# Substitutions in a nanobody against a Ramlibacter surface antigen domain protein

The target is a surface antigen domain-containing protein from Ramlibacter, possibly a single domain of it. The binding site spans helices, adjoining loops and several strands.

Target sequence: MQPLAWTLLAGLGVACPLAWSQGVRSAQDTPLAMFDDEDIRLMQGAIQQALDSGQRVEWRNDKTRSRGTATPSPAATENCRNLAVENRHKSKVGNMKYQFCKVDGTWKAVS

Starting nanobody, 113 residues: QVQLQESGGGLVQAGGSLRLSCAASGNISSILMIGWYRQAPGKEREFVAAIIGDDLIAYADSVKGRFTISRDNAKNTVYLQMNSLKPEDTAVYYCASGSRIYWGQGTQVTVSS

Backbone model:
Amino acid sequence: MQPLAWTLLAGLGVACPLAWSQGVRSAQDTPLAMFDDEDIRLMQGAIQQALDSGQRVEWRNDKTRSRGTATPSPAATENCRNLAVENRHKSKVGNMKYQFCKVDGTWKAVS
Amino acid sequence: QVQLQESGGGLVQAGGSLRLSCAASGNISSILMIGWYRQAPGKEREFVAAIIGDDLIAYADSVKGRFTISRDNAKNTVYLQMNSLKPEDTAVYYCASGSRIYWGQGTQVTVSS
């Protein structure tokens, strides 16, 4: 079927609204769900580095076309840092937010 | 290798609760990520929640605040506690490792109004 012009089959048809196709993307729009073990390991390493340094860290895996960032910011509690995590897999983007607090020298997610 | 088996599904009224279990046959502590996914009739499988390590947790927006994922390494099990269930949560629920090479048969959750 070679639809040239949206002939718009008003009389025959079926118009499929474009918004409808976007609703089907929910599983595909969660990059974390598409990450392989190396992607997850890279993401974990970036999170650790960002929490330790207080600086934004990027990671990337060209094999899977996955990447992400971990962006820390101050939390109200001095032992803690807020962390914004952006993940990307191909064209899909997902965002997560965490608070981490340092417990016995180790960062632990508290929310 | 590690095999995962879901259980705990059932029929529940809206507003009710269920706890799903994902039991591992091997050493669950060697798995970086365990995730829950669901598939409603006529829809694609979608992400619900994941736990990475012991405490790094992600939720889909549609379940955040209502569902809680947790891991018990001594029992080789990951749990999904589902509270405030809605008819929209009706689906077959699956657990999988982060590689998603291995999927169980799933457990049916049906939420009636």

All structures and effects on binding here come from computation, with none measured in an experiment. Numbering runs sequentially along each chain rather than by an antibody scheme. Residues belong to the binder unless marked as the target's, and each variant is compared with its parent, the best design so far.

## D55->P

Is binding predicted to be tighter or looser after D55->P? Looser. D55, in CDR2, hydrogen-bonds to the backbone of target A109. Proline's side chain cannot do this, and the variant has no reliable pose.

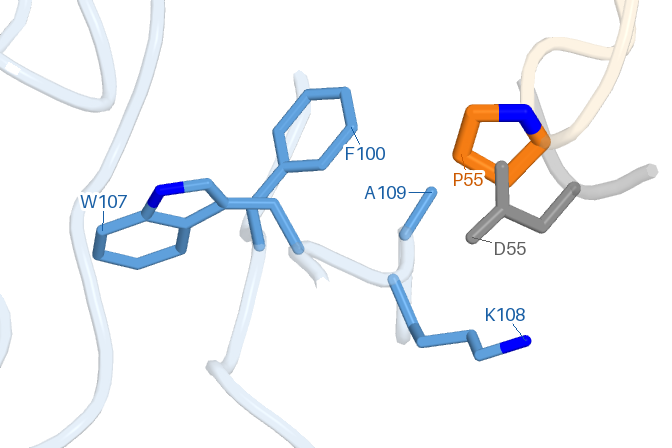
D55->P near target F100, W107, K108 and A109, with the old side chain gray, the new one orange and target residues blue. Each close-up shows one of several predicted models, with close polar atoms joined by dashes; a bond that most other predictions lack is treated as absent in the text.

## M33->Y

Does M33->Y give better affinity than the parent has? No, poorer predicted affinity. Both side chains at this CDR1 position rest against target L32 and I40, so flexible methionine may simply fit that hydrophobic patch better than a rigid ring.

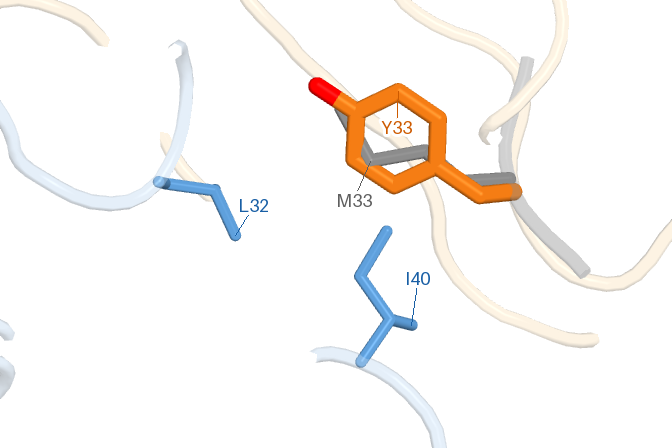
M33->Y beside target L32 and I40.

## I57->V

Is I57->V a neutral change? No, it is predicted to be beneficial, and V57 is carried forward. This CDR2 residue keeps its backbone hydrogen bond to target Y98, while neighboring L56 loses contact with target F100. These contacts do not explain the gain.

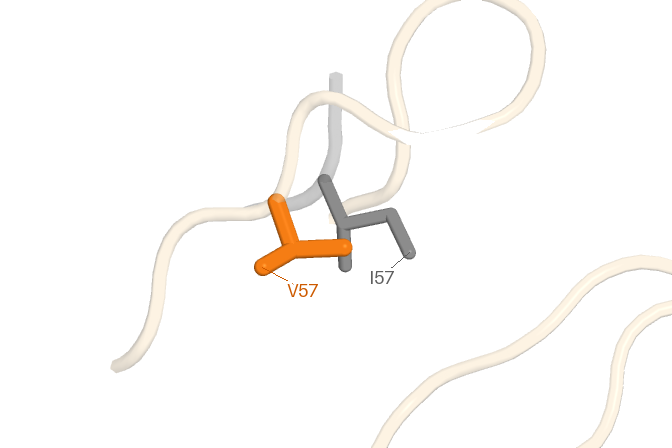
I57->V, with no target residue close enough to draw.

## S99->D

If we introduce S99->D, does modelled binding go down? Yes, sharply. S99, in CDR3, grazes target D37, and the variant cannot be placed with confidence. Repulsion between the two carboxylates is a plausible cause.

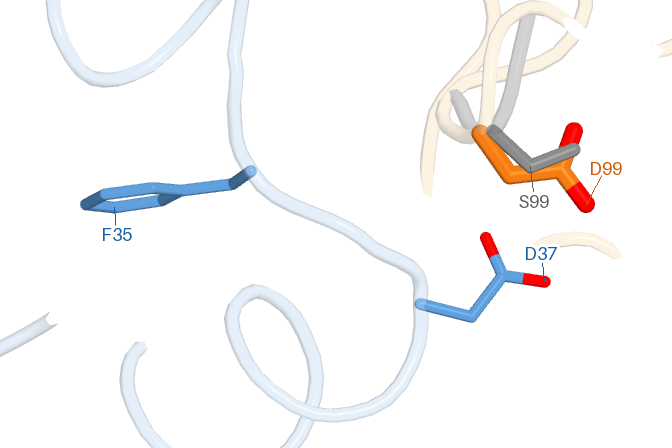
S99->D laid onto the parent's pose, near target F35 and D37.

## A58->Y

Tighter or looser binding after A58->Y? Much looser, by prediction. A58, in CDR2, lightly touches target L32, M96 and Y98. No dependable pose emerges with tyrosine, perhaps because the ring is hard to accommodate as this parent sits.

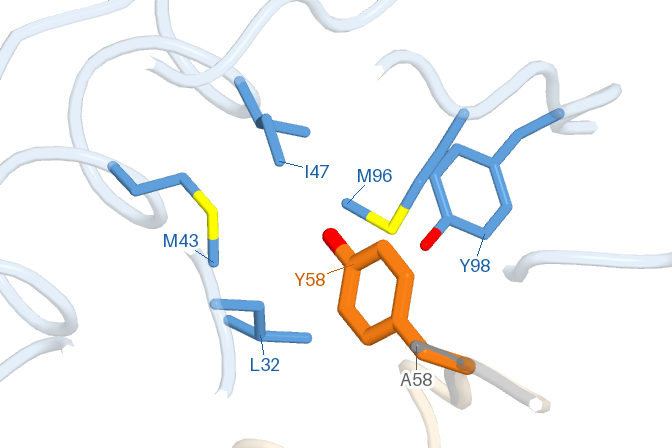
A58->Y laid onto the parent's pose, near target L32, M96 and Y98.

## R100->G

Does R100->G improve on the parent's affinity? No, computed affinity is poorer. R100, in CDR3, hydrogen-bonds to the backbone of target A33. Glycine makes no lasting contact, and the missing bond probably contributes to the loss.

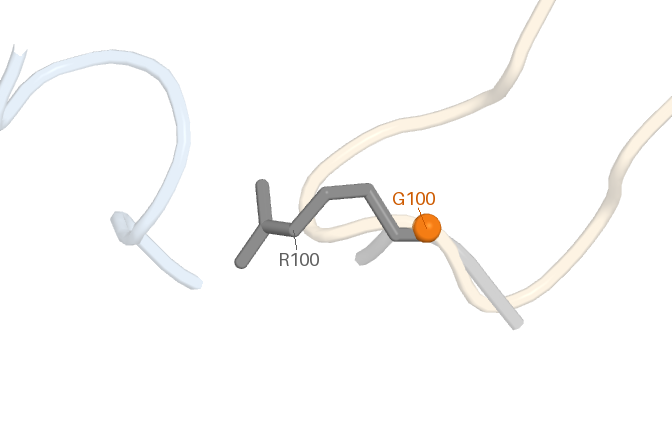
R100->G with the parent laid onto the new pose and no target residue close enough to draw.

## M33->Y + I52->F + G98->N + R100->Q

Is M33->Y + I52->F + G98->N + R100->Q neutral for binding? No, it is predicted to be highly detrimental. In the parent, M33 and CDR2's I52 cover target L32 and I40, CDR3's G98 skims target F35 and D37, and R100 bonds to target A33. The variant has no trustworthy pose, and no single substitution can be blamed.

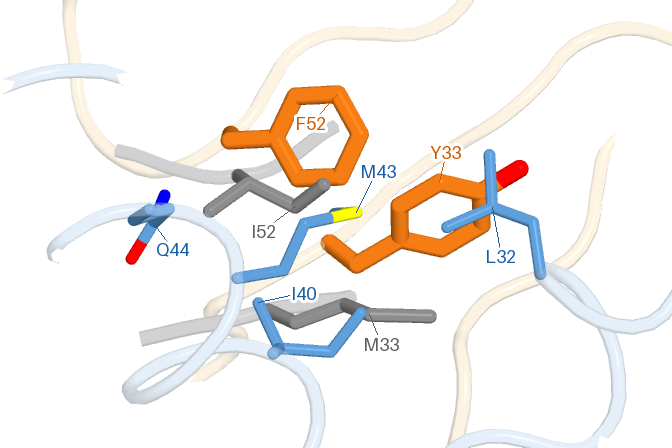
I52->F and M33->Y with target L32, I40, M43 and Q44.

## I34->V + A58->S + S99->K + R100->N

Does binding fall with I34->V + A58->S + S99->K + R100->N? Yes, the predicted drop is large. Position 34, in CDR1, has no stable contact either way. S58 loses alanine's light touch on target Y98, K99 only brushes target D37, and N100 lacks the bond to target A33. The binder also shifts, and these effects cannot be separated.

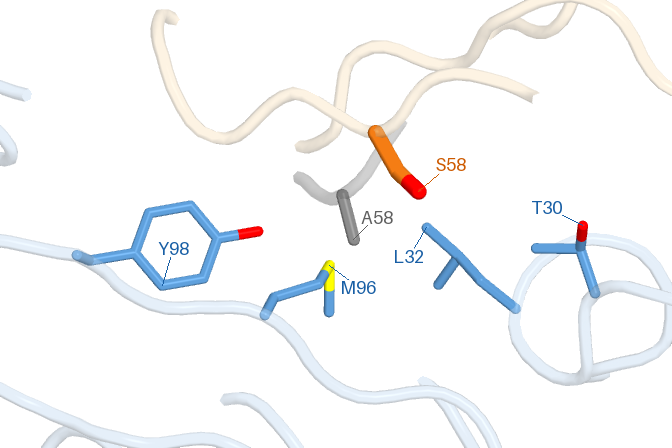
A58->S with target T30, L32, M96 and Y98.

## D55->Y

Does D55->Y tighten or loosen modelled binding? It loosens it greatly. In this parent, D55 lightly touches target W107, K108 and A109. Tyrosine leans on target F100 instead, and the binder moves. New hydrogen bonds from S99 to target D37 and from R100 to target F35 apparently do not compensate.

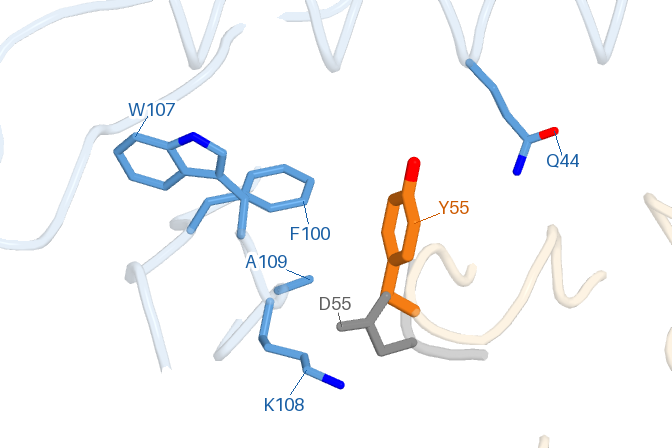
D55->Y with target Q44, F100, W107, K108 and A109.

## M33->L

Does M33->L bring better affinity? No, far poorer predicted affinity. Leucine still meets target L32 and I40, but the pose changes. Since tyrosine also loses here, hydrophobicity alone seems insufficient, and methionine's unbranched shape may matter.

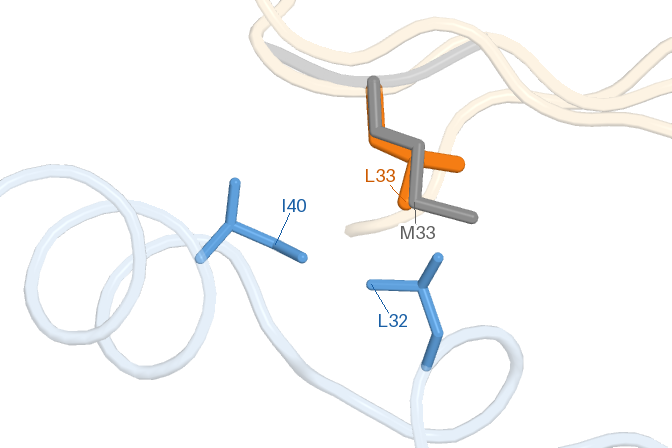
M33->L by target L32 and I40, with the parent laid onto the new pose.

## I52->K + G53->Q + L56->G + A58->P

Is I52->K + G53->Q + L56->G + A58->P a neutral change? No, computed binding is much weaker, with no reliable pose. These CDR2 substitutions put a charge where I52 meets target L32 and I40, add bulk beside target Q44, remove L56's packing against target Y98 and constrain the backbone at 58. Any of them could contribute.

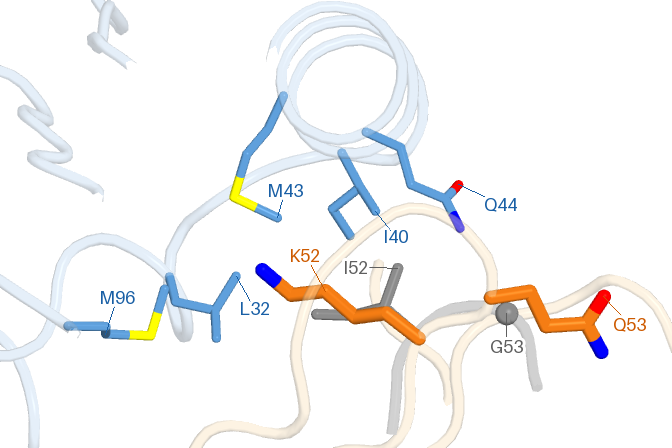
I52->K and G53->Q laid onto the parent's pose, near target L32, I40 and Q44.

## L56->Y

If we introduce L56->Y, does predicted binding go down? Yes, steeply. L56 lies against target Y98, whereas the variant finds no convincing placement. The larger, hydroxyl-tipped ring may crowd this mostly hydrophobic spot.

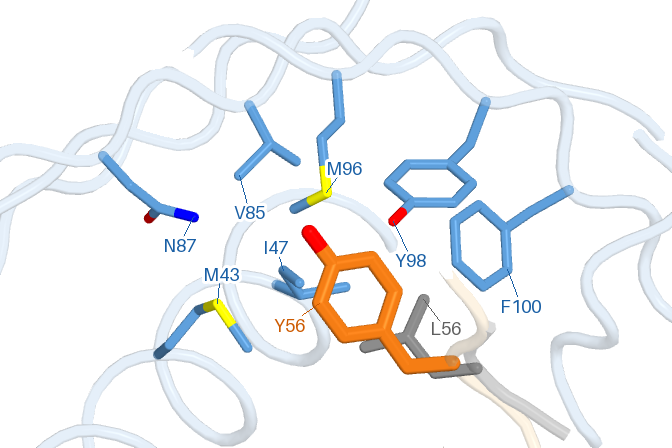
L56->Y laid onto the parent's pose, among target M43, I47, M96, Y98 and F100.

## L32->P + A58->Y + G98->S + S99->K

Tighter or looser after L32->P + A58->Y + G98->S + S99->K? Tighter, by prediction, and all four join V57 in the parent. In CDR1, binder L32 meets only target I40, while P32 also reaches target D37 and R41. Y58 turns light contacts into packing against target T30, L32 and M96. S98 rests on target D36 and hydrogen-bonds to target D37, which K99 just grazes. Elsewhere, I52 gains target M43 and L56 regains target F100.

No one substitution earns the credit. A58->Y alone does badly, so its effect appears to depend on the accompanying changes.

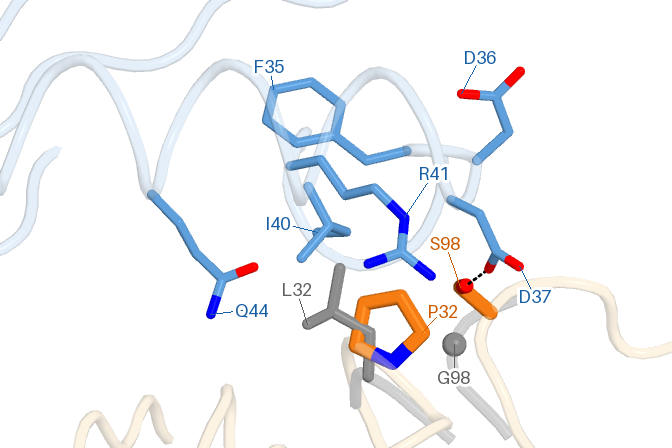
L32->P and G98->S with target D36, D37, I40 and R41.

## G53->A

Does G53->A give better affinity than the new parent has? No, much poorer modelled affinity. Both residues skim target Q44. I52 trades target M43 for target I40, and R100 gains contacts with target M34. These changes do not readily explain the loss, though the loop may need a backbone shape that glycine permits.

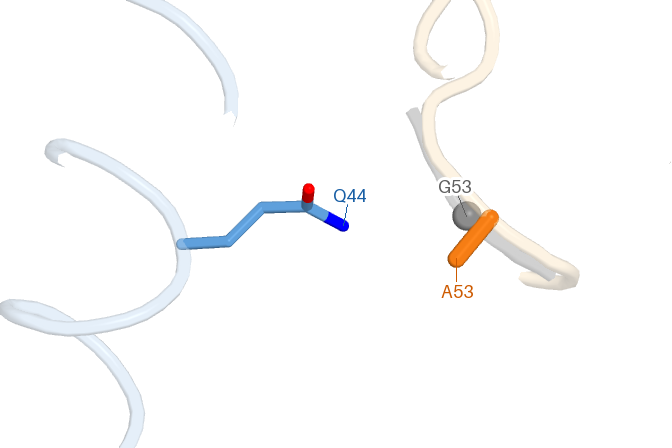
G53->A beside target Q44.

## D55->N

Is D55->N neutral for binding? No, it is predicted to be very detrimental. The hydrogen bond to the backbone of target A109 fades to a light touch, the binder shifts, and framework F47 leaves target T30. Asparagine is about aspartate's size, which suggests that negative charge near target K108 matters.

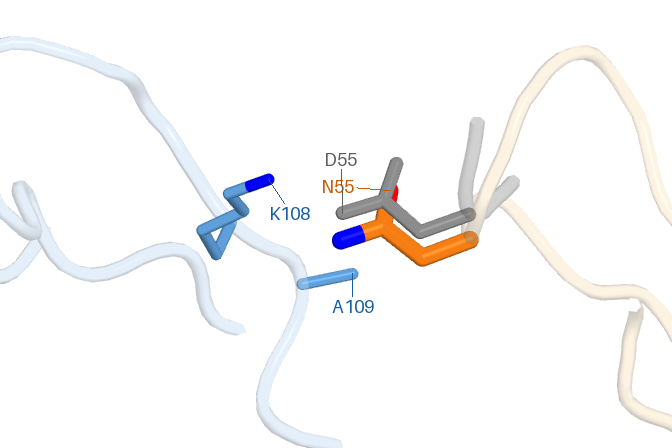
D55->N with target K108 and A109.

## I52->P

Does I52->P lower computed binding? Yes, greatly. I52 nestles against target L32, M43 and Q44, whereas proline offers only a backbone hydrogen bond to target Q44. The lost packing seems to outweigh gains elsewhere, including a salt bridge from D55 to target K108.

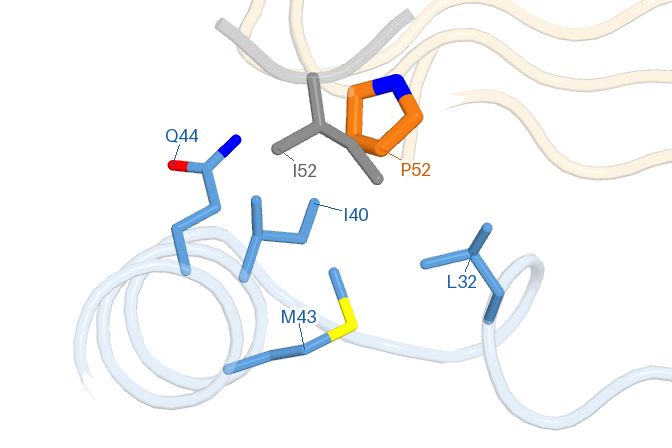
I52->P with target L32, I40, M43 and Q44.

## D55->L

Is binding expected to be tighter or looser after D55->L? Looser. Leucine exchanges the hydrogen bond to target A109 for packing against target Q44, I47 and F100. As with tyrosine, added packing appears not to replace aspartate's polar role.

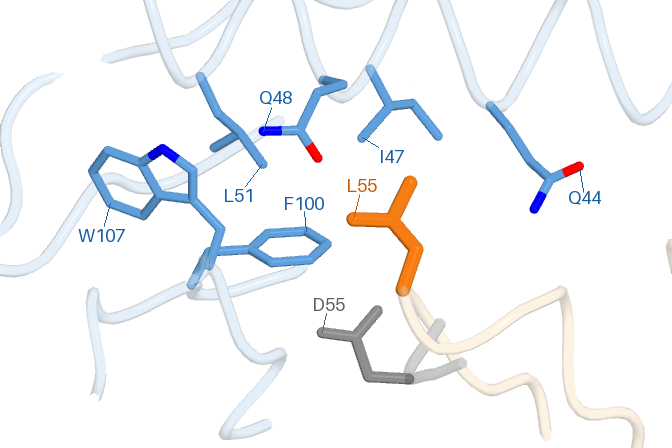
D55->L near target Q44, I47 and F100, with the parent laid onto the new pose.

## V57->P

Does V57->P improve on the parent's affinity? Yes, predicted affinity is far better, and P57 is kept. The backbone hydrogen bond to target Y98 survives, presumably through the carbonyl, since proline has no amide hydrogen. S30 gains a backbone hydrogen bond to target R41, I52 reaches target M96, and D55 forms a salt bridge with target K108. Proline may hold CDR2 in a shape that suits the site.

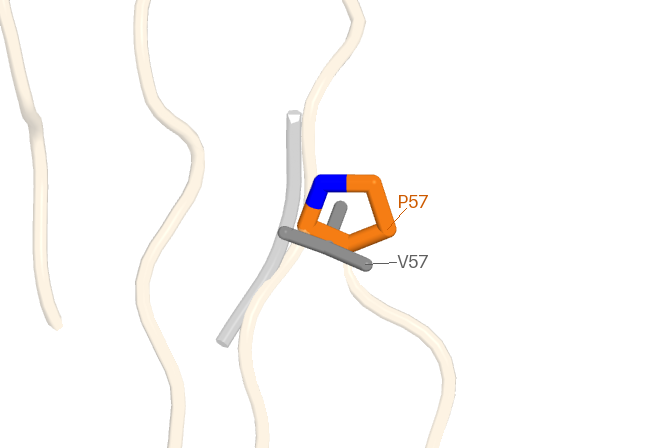
V57->P, with no target residue close enough to draw.

## What this target wants from a binder

The best design overall carries L32->P + I57->P + A58->Y + G98->S + S99->K. Its interface is confidently modelled, and it is predicted to bind far better than the starting nanobody.

Final sequence: QVQLQESGGGLVQAGGSLRLSCAASGNISSIPMIGWYRQAPGKEREFVAAIIGDDLPYYADSVKGRFTISRDNAKNTVYLQMNSLKPEDTAVYYCASSKRIYWGQGTQVTVSS

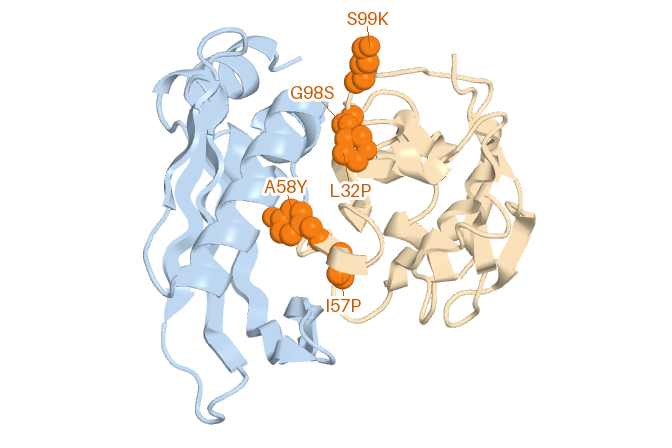
The final complex, with the target pale blue, the binder pale orange and side chains that differ from the start as orange spheres.

The predictions favor a closely fitted hydrophobic center: M33 on target L32 and I40, I52 on target L32, M43 and M96, and L56 on target Y98 and F100. Around it they favor glycine at 53, aspartate at 55 facing target K108, and proline at 57, whose backbone bonds to target Y98.

P32, Y58, S98 and K99 are favored as a set, supplying packing along a target helix, an aromatic ring against target L32 and M96, and a hydroxyl and a positive charge by target D37. Framework Y37, E44, R45 and F47 meet the target between S26 and A33, but no variant tests them.

The predictions argue against a branched or aromatic replacement for M33, proline at 52, even a methyl group at 53, an uncharged residue at 55, tyrosine at 56 and aspartate at 99. They also disfavor adding Y58 alone or trimming R100 to glycine, although R100 is not among the final design's main contacts.